Side-chain swaps in a nanobody against an Hpt domain-containing protein

The target is an Hpt domain-containing protein from Gammaproteobacteria.

Target sequence, possibly one domain of the protein: MTELSPRAQVLQAQLLRRYLDSIPEKLTQLADAWAVVQASAWSADSLARLKTPVHRLAGSAGSYGLEEVGLAARTLDASLKVSGPTPEQQDEIEQQLETLLCALAVAQKKT

Starting nanobody, numbered sequentially along the chain: QVQLQESGGGLVQAGGSLRLSCAASGNTIGDYMNGWYRQAPGKEREFVAAILRSGDTFYADSVKGRFTISRDNAKNTVYLQMNSLKPEDTAVYYCASDSWKYWGQGTQVTVSS

This is the structural model for those sequences.
Amino acid sequence: MTELSPRAQVLQAQLLRRYLDSIPEKLTQLADAWAVVQASAWSADSLARLKTPVHRLAGSAGSYGLEEVGLAARTLDASLKVSGPTPEQQDEIEQQLETLLCALAVAQKKT
Amino acid sequence: QVQLQESGGGLVQAGGSLRLSCAASGNTIGDYMNGWYRQAPGKEREFVAAILRSGDTFYADSVKGRFTISRDNAKNTVYLQMNSLKPEDTAVYYCASDSWKYWGQGTQVTVSS
């Protein structure tokens, strides 16, 4: 395993900073997608719109050491595979979304 | 029957402050996330601020550092403190409660230059 050079360490820190600086936009996108889910009475299209940013977070957050964000995003991403969720599944998705939002809000404070 | 009533809007000069209130009945606001949206004439409704069940908050970039969302569970009320107001903050402000299931009728905020 080759350790990162000093210059590569600086670049990695800059990429992490840029990722963290994007968290307010990510939070806004999730809040807006959630509003559409509620307004559409859980339409398939609205759930797909929510899944896109959640899936992206599930794939990226771990690379930046944001393990709580990554876990919350993967959990919600898995639940969003269900079409036509039952009321119990809807409650689960709502709780998982709030967990993800909380993890992102906490990560934002570490900047 | 959840009902939300916004108040505290009005006319203010740029640089001024306003505090909006969203009084809720028929629910327990501390059990859910709550937030504020706004809509300017000819524009789509846009996110402003949210407060989570945990008490953690987040804001749109355009208002971060100037606006503060808070809640008082004893009064079942959510607040939006708006400081350093700009003409571009002019909009009807809507309260959203119970994780966006319920919305108020809105309160007008007008910021003159």
């Amino acid at each position: 395993m080759t350790e990162l050079s000093p210059r590569a360490q600086v670049l990695q820190a800059q990429l992490l900073r840029r990722y963290l600086d994007s968290i307010p936009e990510k939070l806004t996108q999730l809040a807006d997608a959630w509003a559409v889910v509620q307004a559409s009475a859980w339409s398939a299209d609205s759930l797909a719109r929510l899944k896109t940013p959640v899936h992206r977070l599930a794939g990226s957050a771990g690379s930046y050491g944001l393990e709580e964000v990554g876990l919350a995003a993967r959990t919600l991403d898995a639940s969003l595979k269900v079409s036509g969720p039952t009321p119990e599944q809807q409650d689960e998705i709502e709780q998982q979304l709030e967990t993800l939002l909380c993890a992102l809000a906490v990560a934002q404070k570490k900047t | 029957q959840v009902q939300l009533q916004e108040s505290g809007g009005g006319l203010v000069q740029a640089g001024g402050s306003l505090r909006l209130s969203c009084a809720a009945s028929g629910n327990t606001i501390g059990d859910y996330m709550n937030g504020w949206y706004r809509q300017a004439p000819g524009k789509e409704r846009e996110f402003v601020a949210a407060i989570l069940r945990s008490g953690d908050t987040f804001y749109a970039d355009s208002v971060k550092g100037r606006f503060t969302i808070s809640r008082d569970n004893a009064k079942n009320t959510v607040y939006l403190q708006m400081n350093s107001l700009k003409p571009e903050d002019t909009a009807v402000y809507y309260c959203a409660s119970d994780s966006w299931k319920y919305w108020g009728q809105g309160t007008q905020v007008t910021v003159s230059s």

All structures and binding effects here are computed, and none has been measured.

Round 1 tries Ser54Tyr in the nanobody's CDR2, and it scores far below the starting design, our initial template. The serine only grazes target Glu98 and Cys102, yet with tyrosine the complex cannot be modelled reliably. A position with so little contact may still lack room for a ring.

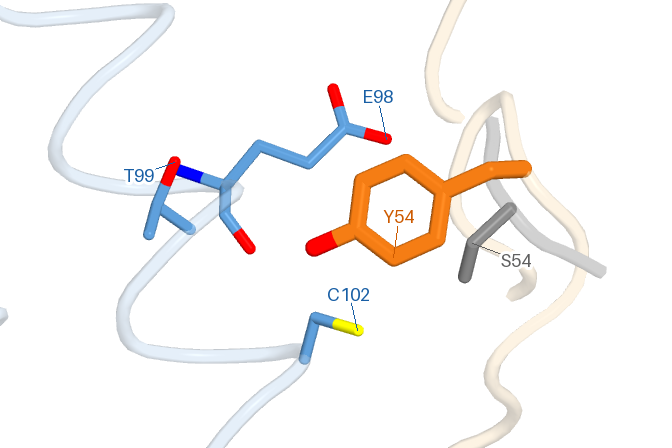
Ser54Tyr overlaid on the template's pose near target Glu98, Thr99 and Cys102, with the old side chain gray, the new one orange and target residues blue. Throughout, dashed lines are the polar contacts of just the one model drawn; only those that persist from model to model count as bonds in the text.

In round 2, Arg53Leu, also in CDR2, is predicted to bind much worse. The arginine lies against target Glu98, forms a salt bridge with it and adds a backbone hydrogen bond. Leucine offers that carboxylate only hydrocarbon, which may be why no dependable binding mode emerges.

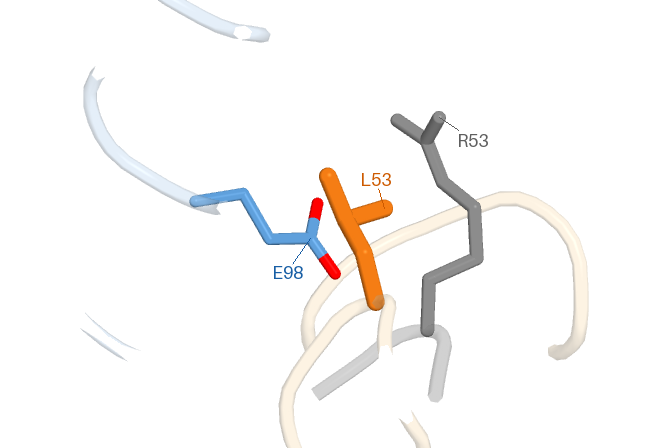
Arg53Leu overlaid on the template's pose, beside target Glu98.

Round 3 puts glutamine there, Arg53Gln, and predicted affinity decreases sharply. Glutamine can donate hydrogen bonds, but it is neutral and shorter than arginine, and the nanobody's placement becomes uncertain. Polarity alone seems insufficient opposite target Glu98.

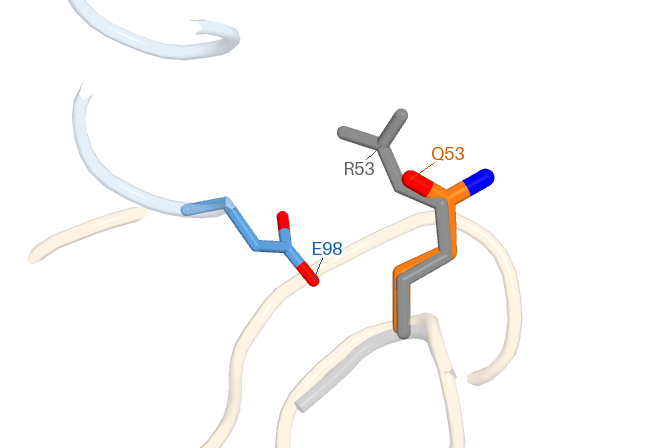
Arg53Gln and target Glu98, shown in the template's pose.

With Arg53Glu in round 4, the predicted effect is strongly negative. No trustworthy pose results, and an acid facing target Glu98 would be expected to repel it. Together, these swaps suggest that arginine's reach and positive charge suit this spot, and it stays.

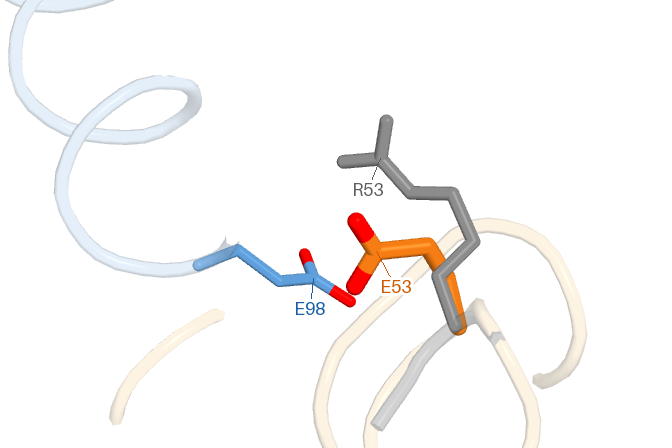
Arg53Glu superimposed on the template's pose, next to target Glu98.

Round 5 makes Asp98Lys in the nanobody's CDR3, which scores above the template and takes its place. Neither residue holds a steady contact with the target, so contacts do not explain the gain. One possibility is that trading a negative charge for a positive one suits a surface carrying target Glu94 and Glu98.

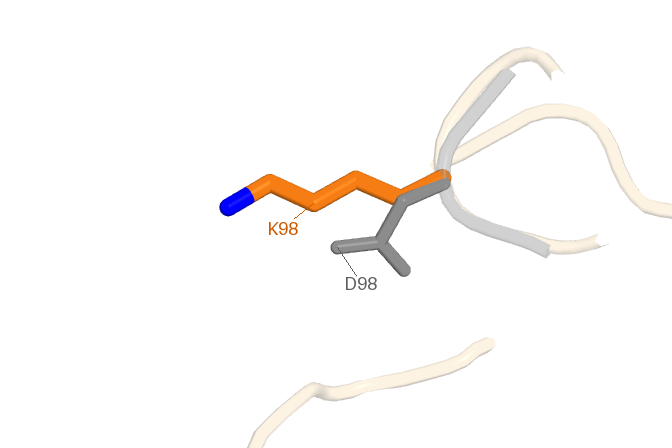
The nanobody's Asp98Lys, with no target residue near enough to draw.

Gly30Ser, in CDR1, leaves predicted affinity about the same in round 6. Neither glycine nor serine engages the target consistently, so the added hydroxyl has no obvious partner there. The template keeps glycine.

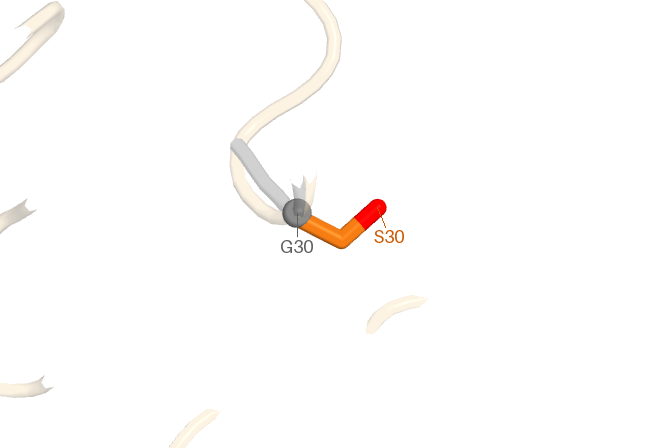
Gly30Ser, with no target residue in drawing range.

Round 7 tests Tyr59Phe in CDR2, and the predicted effect is roughly neutral. Tyrosine brushes target Pro24 and Thr28, while phenylalanine brushes only Pro24. The hydroxyl apparently contributes little, and the swap is not carried forward.

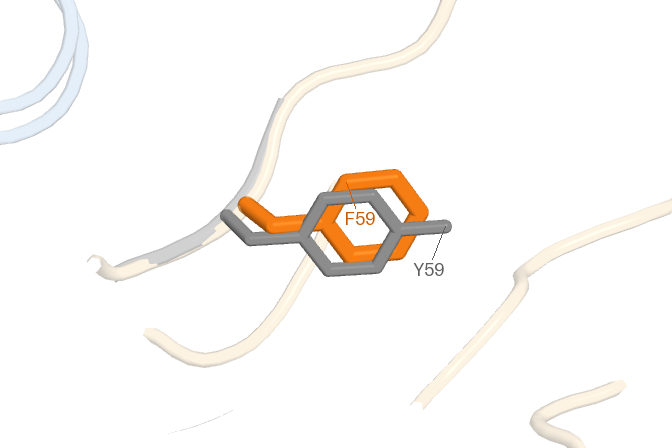
Tyr59Phe, with no target residue close enough to show.

In round 8, the CDR3 swap Lys101Tyr scores far below the template. The lysine makes only light contact with target Gln38 and Glu94, though it forms a salt bridge with Glu94 in the starting design. The tyrosine variant has no reliable pose to inspect. Lost charge near that acid and added bulk are both plausible causes.

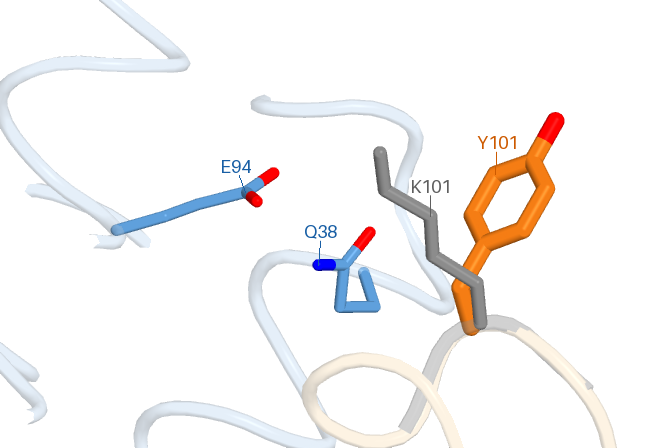
Lys101Tyr overlaid on the template's pose, near target Gln38 and Glu94.

Round 9 brings Trp100Phe in CDR3, and the modelled interface improves. Tryptophan donates a hydrogen bond to the backbone of target Ala31 and rests against Trp34, Ala35 and Gln38. Phenylalanine gives up that bond and sits against Ala31, Trp34 and Ala35. The smaller, nonpolar ring may fit this alanine-lined helical patch more snugly. The template now carries Asp98Lys and Trp100Phe.

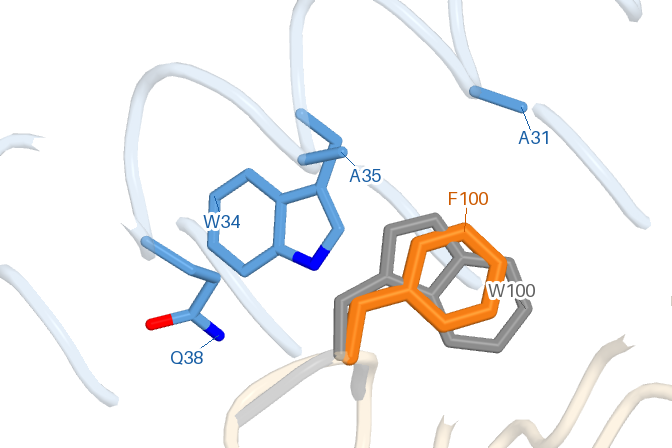
Trp100Phe among target Ala31, Trp34, Ala35 and Gln38.

Leu52Tyr, the CDR2 swap in round 10, is predicted to bind far worse. Leucine nestles against target Glu98, Leu101 and Cys102, whereas the tyrosine variant cannot be placed with confidence. This largely nonpolar spot probably suits a compact aliphatic side chain better than a long, rigid phenol.

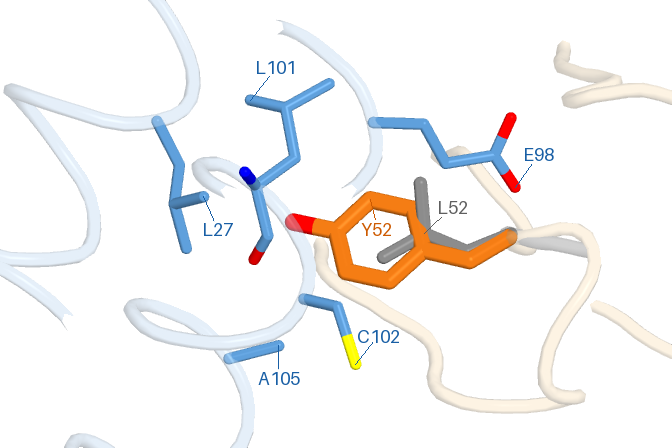
Leu52Tyr in the template's pose, with target Leu27, Glu98, Leu101, Cys102 and Ala105.

Round 11 tries Ser99Tyr in CDR3, and predicted affinity decreases steeply. Serine makes backbone hydrogen bonds to target Trp34 and Gln38, and both touches and hydrogen-bonds to Glu94. Tyrosine hydrogen-bonds to Trp34 and Glu94 and lies against those two plus Glu98 and Leu101, but the nanobody now sits differently. The ring probably cannot fit the original arrangement, and its new contacts do not appear to compensate.

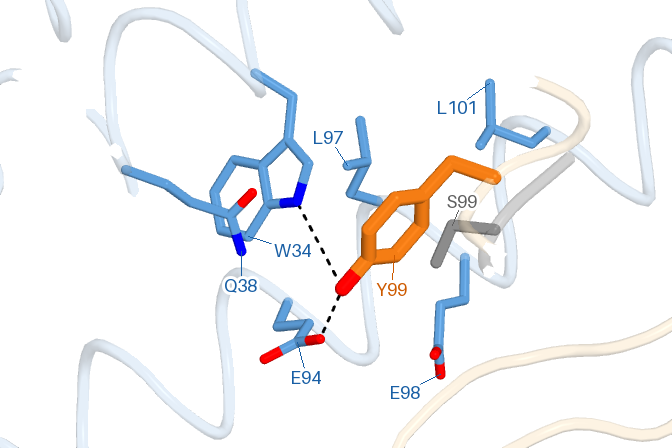
Ser99Tyr with the old binder overlaid on the new pose, near target Trp34, Gln38, Glu94, Glu98 and Leu101.

In round 12, Asp31Glu in the nanobody's CDR1 scores about level with the template. The swap preserves the charge and adds a methylene, and neither acid has a lasting target contact. Aspartate is retained.

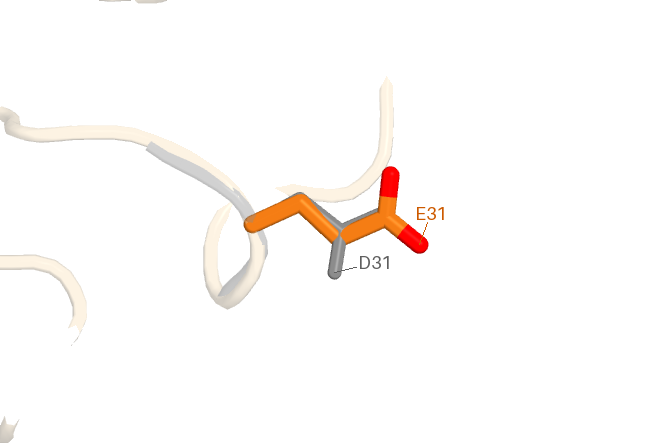
Asp31Glu, with no target residue near enough to appear.

Round 13 adds a hydroxyl in CDR3 with Phe100Tyr, and the modelled interface deteriorates. The ring still meets target Trp34 and Ala35 but no longer Ala31. Elsewhere, nanobody Tyr37 trades its hydrogen bond to target Asp32 for contact with Ala35, while nanobody Leu52 and Lys101 lose their packing against target Glu98 and Gln38, respectively. Nanobody Phe47 gains a backbone hydrogen bond to target Asp32, and Arg53 a salt bridge to target Glu98. Since tyrosine and tryptophan both score below phenylalanine, this patch seems to prefer a compact ring without a polar group.

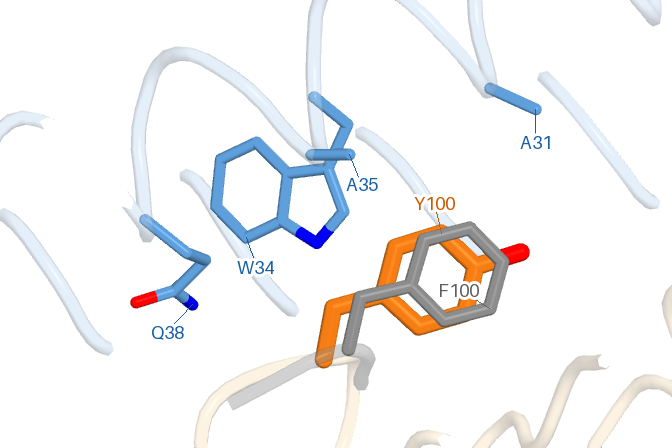
Phe100Tyr beside target Ala31, Trp34, Ala35 and Gln38.

For Ser99Pro in round 14, the predicted effect is strongly negative. Proline has neither a hydroxyl nor a backbone NH, and it constrains the loop, so it probably cannot reproduce serine's hydrogen bonding with target Trp34, Gln38 and Glu94. Its pose is too uncertain to confirm this.

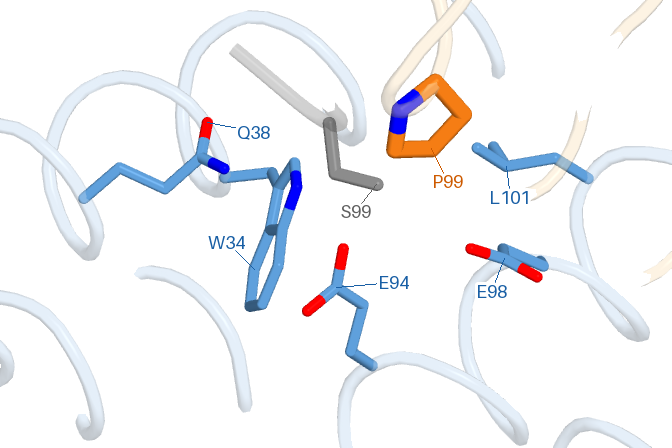
Ser99Pro with target Trp34, Gln38, Glu94, Glu98 and Leu101.

Round 15 makes Phe58Pro in CDR2, which scores far below the template. Phenylalanine spans a hydrophobic patch of target Leu27, Ala31 and Leu101, while proline meets Leu27 and Ala105. The change spreads: nanobody Phe100 loses target Ala31 and Ala35, and Tyr37 loses its bond to target Asp32, although nanobody Met33, Tyr37 and Phe47 pick up other contacts. Either the missing ring or the constrained backbone could be responsible.

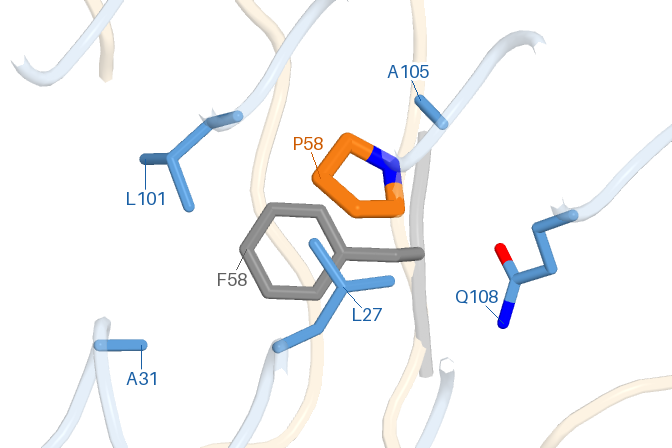
Phe58Pro near target Leu27, Ala31, Leu101, Ala105 and Gln108.

Ser54Gly is predicted to bind worse in round 16. Serine's faint contacts with target Glu98 and Cys102 disappear, while nanobody Trp103 gains one with target Ala35. Crowding cannot explain this result. Glycine may loosen CDR2, or the hydroxyl may help more than its contacts suggest.

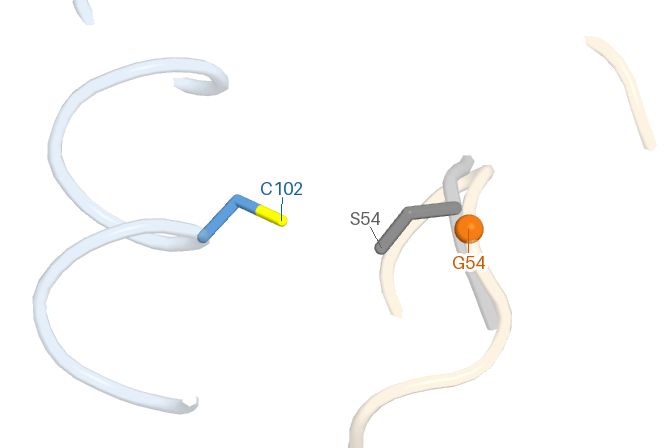
Ser54Gly beside target Cys102.

Round 17 tests Phe58Val, and the modelled interface deteriorates greatly. Valine reaches only target Leu27, giving up Ala31 and Leu101. Nanobody Tyr37 and Arg53 lose hydrogen bonds to target Asp32 and Glu98, respectively, and Phe100 loses target Ala31, despite new contacts from nanobody Tyr37, Phe47 and Trp103. Valine lacks proline's backbone restriction, so the missing aromatic ring is the likelier common cause.

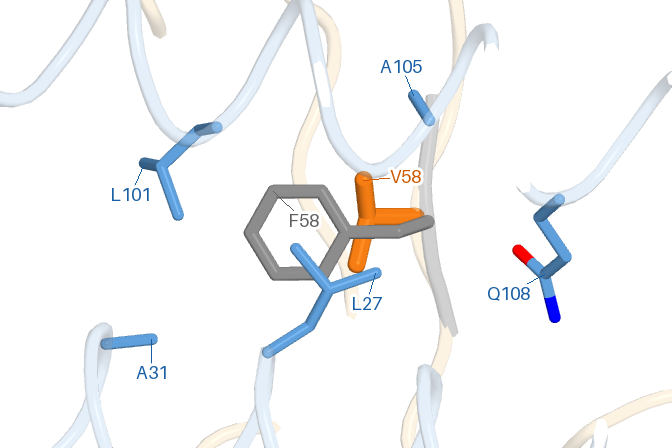
Phe58Val with target Leu27, Ala31, Leu101, Ala105 and Gln108.

With Ser54Asp in round 18, predicted affinity decreases sharply. Aspartate brings a negative charge to where serine skims target Glu98 and Cys102, so repulsion is plausible, though no reliable pose shows it. Taken with tyrosine and glycine, it suggests a need for a small, neutral side chain.

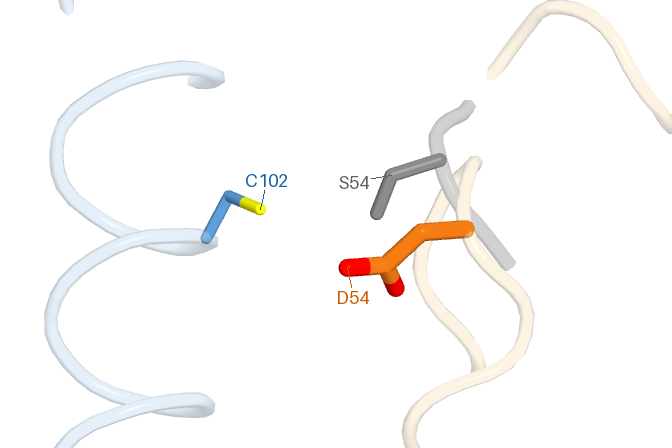
Ser54Asp next to target Cys102.

Round 19 tries Met33Tyr in CDR1, which is predicted to bind much worse. Methionine leans on target Leu101, and with tyrosine no convincing complex emerges. A flexible thioether can probably adapt to that surface where a rigid ring cannot.

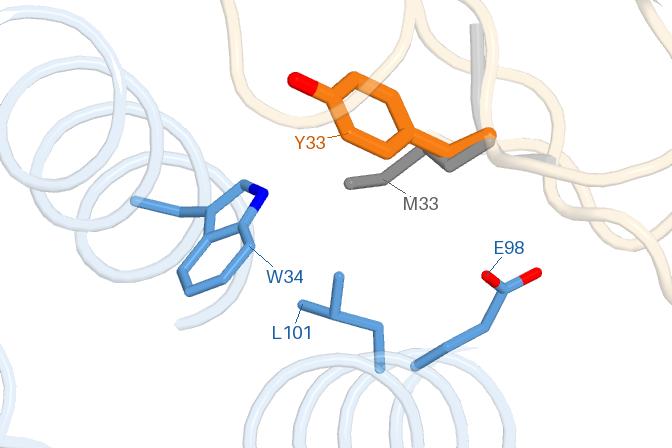
Met33Tyr overlaid on the template's pose, near target Trp34, Glu98 and Leu101.

The best design overall carries Asp98Lys and Trp100Phe. It scores far above the start, and its interface is predicted with confidence.

Final sequence: QVQLQESGGGLVQAGGSLRLSCAASGNTIGDYMNGWYRQAPGKEREFVAAILRSGDTFYADSVKGRFTISRDNAKNTVYLQMNSLKPEDTAVYYCASKSFKYWGQGTQVTVSS

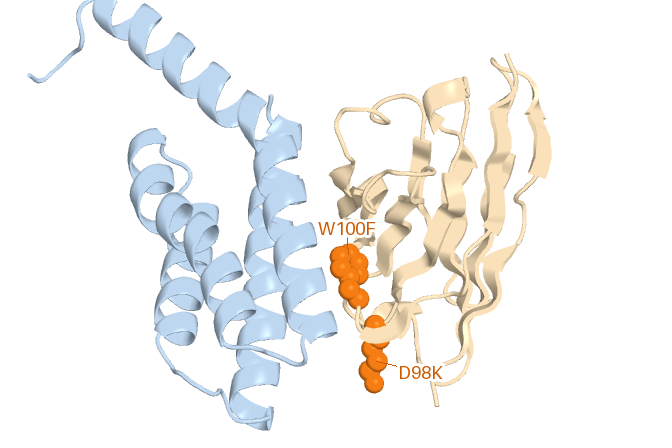
The final complex, with the target pale blue, the nanobody pale orange and the side chains from Asp98Lys and Trp100Phe as orange spheres.

Against this helical surface, the predictions favor closely fitted nonpolar side chains: nanobody Phe58 over target Leu27, Ala31 and Leu101, Phe100 on target Ala31, Trp34 and Ala35, and the nonaromatic Met33 and Leu52 around target Leu101. Framework Tyr37 and Phe47 also meet the target around Ala31, though neither is varied here.

On the polar side, they favor a long, positive Arg53 facing target Glu98, although its salt bridge is absent from the final model. They also favor a small, hydrogen-bonding Ser99 by target Trp34, Gln38 and Glu94, a small, neutral Ser54, and lysines at nanobody positions 98 and 101. Nanobody Asp56 keeps an untested salt bridge to target Lys109.

The predictions disfavor acids at nanobody positions 53 and 54, glycine at 54, loss of the ring at 58, proline at 99, and tyrosine at 33, 52, 54 or 99 through 101. The conservative swaps at 30, 31 and 59 make little predicted difference.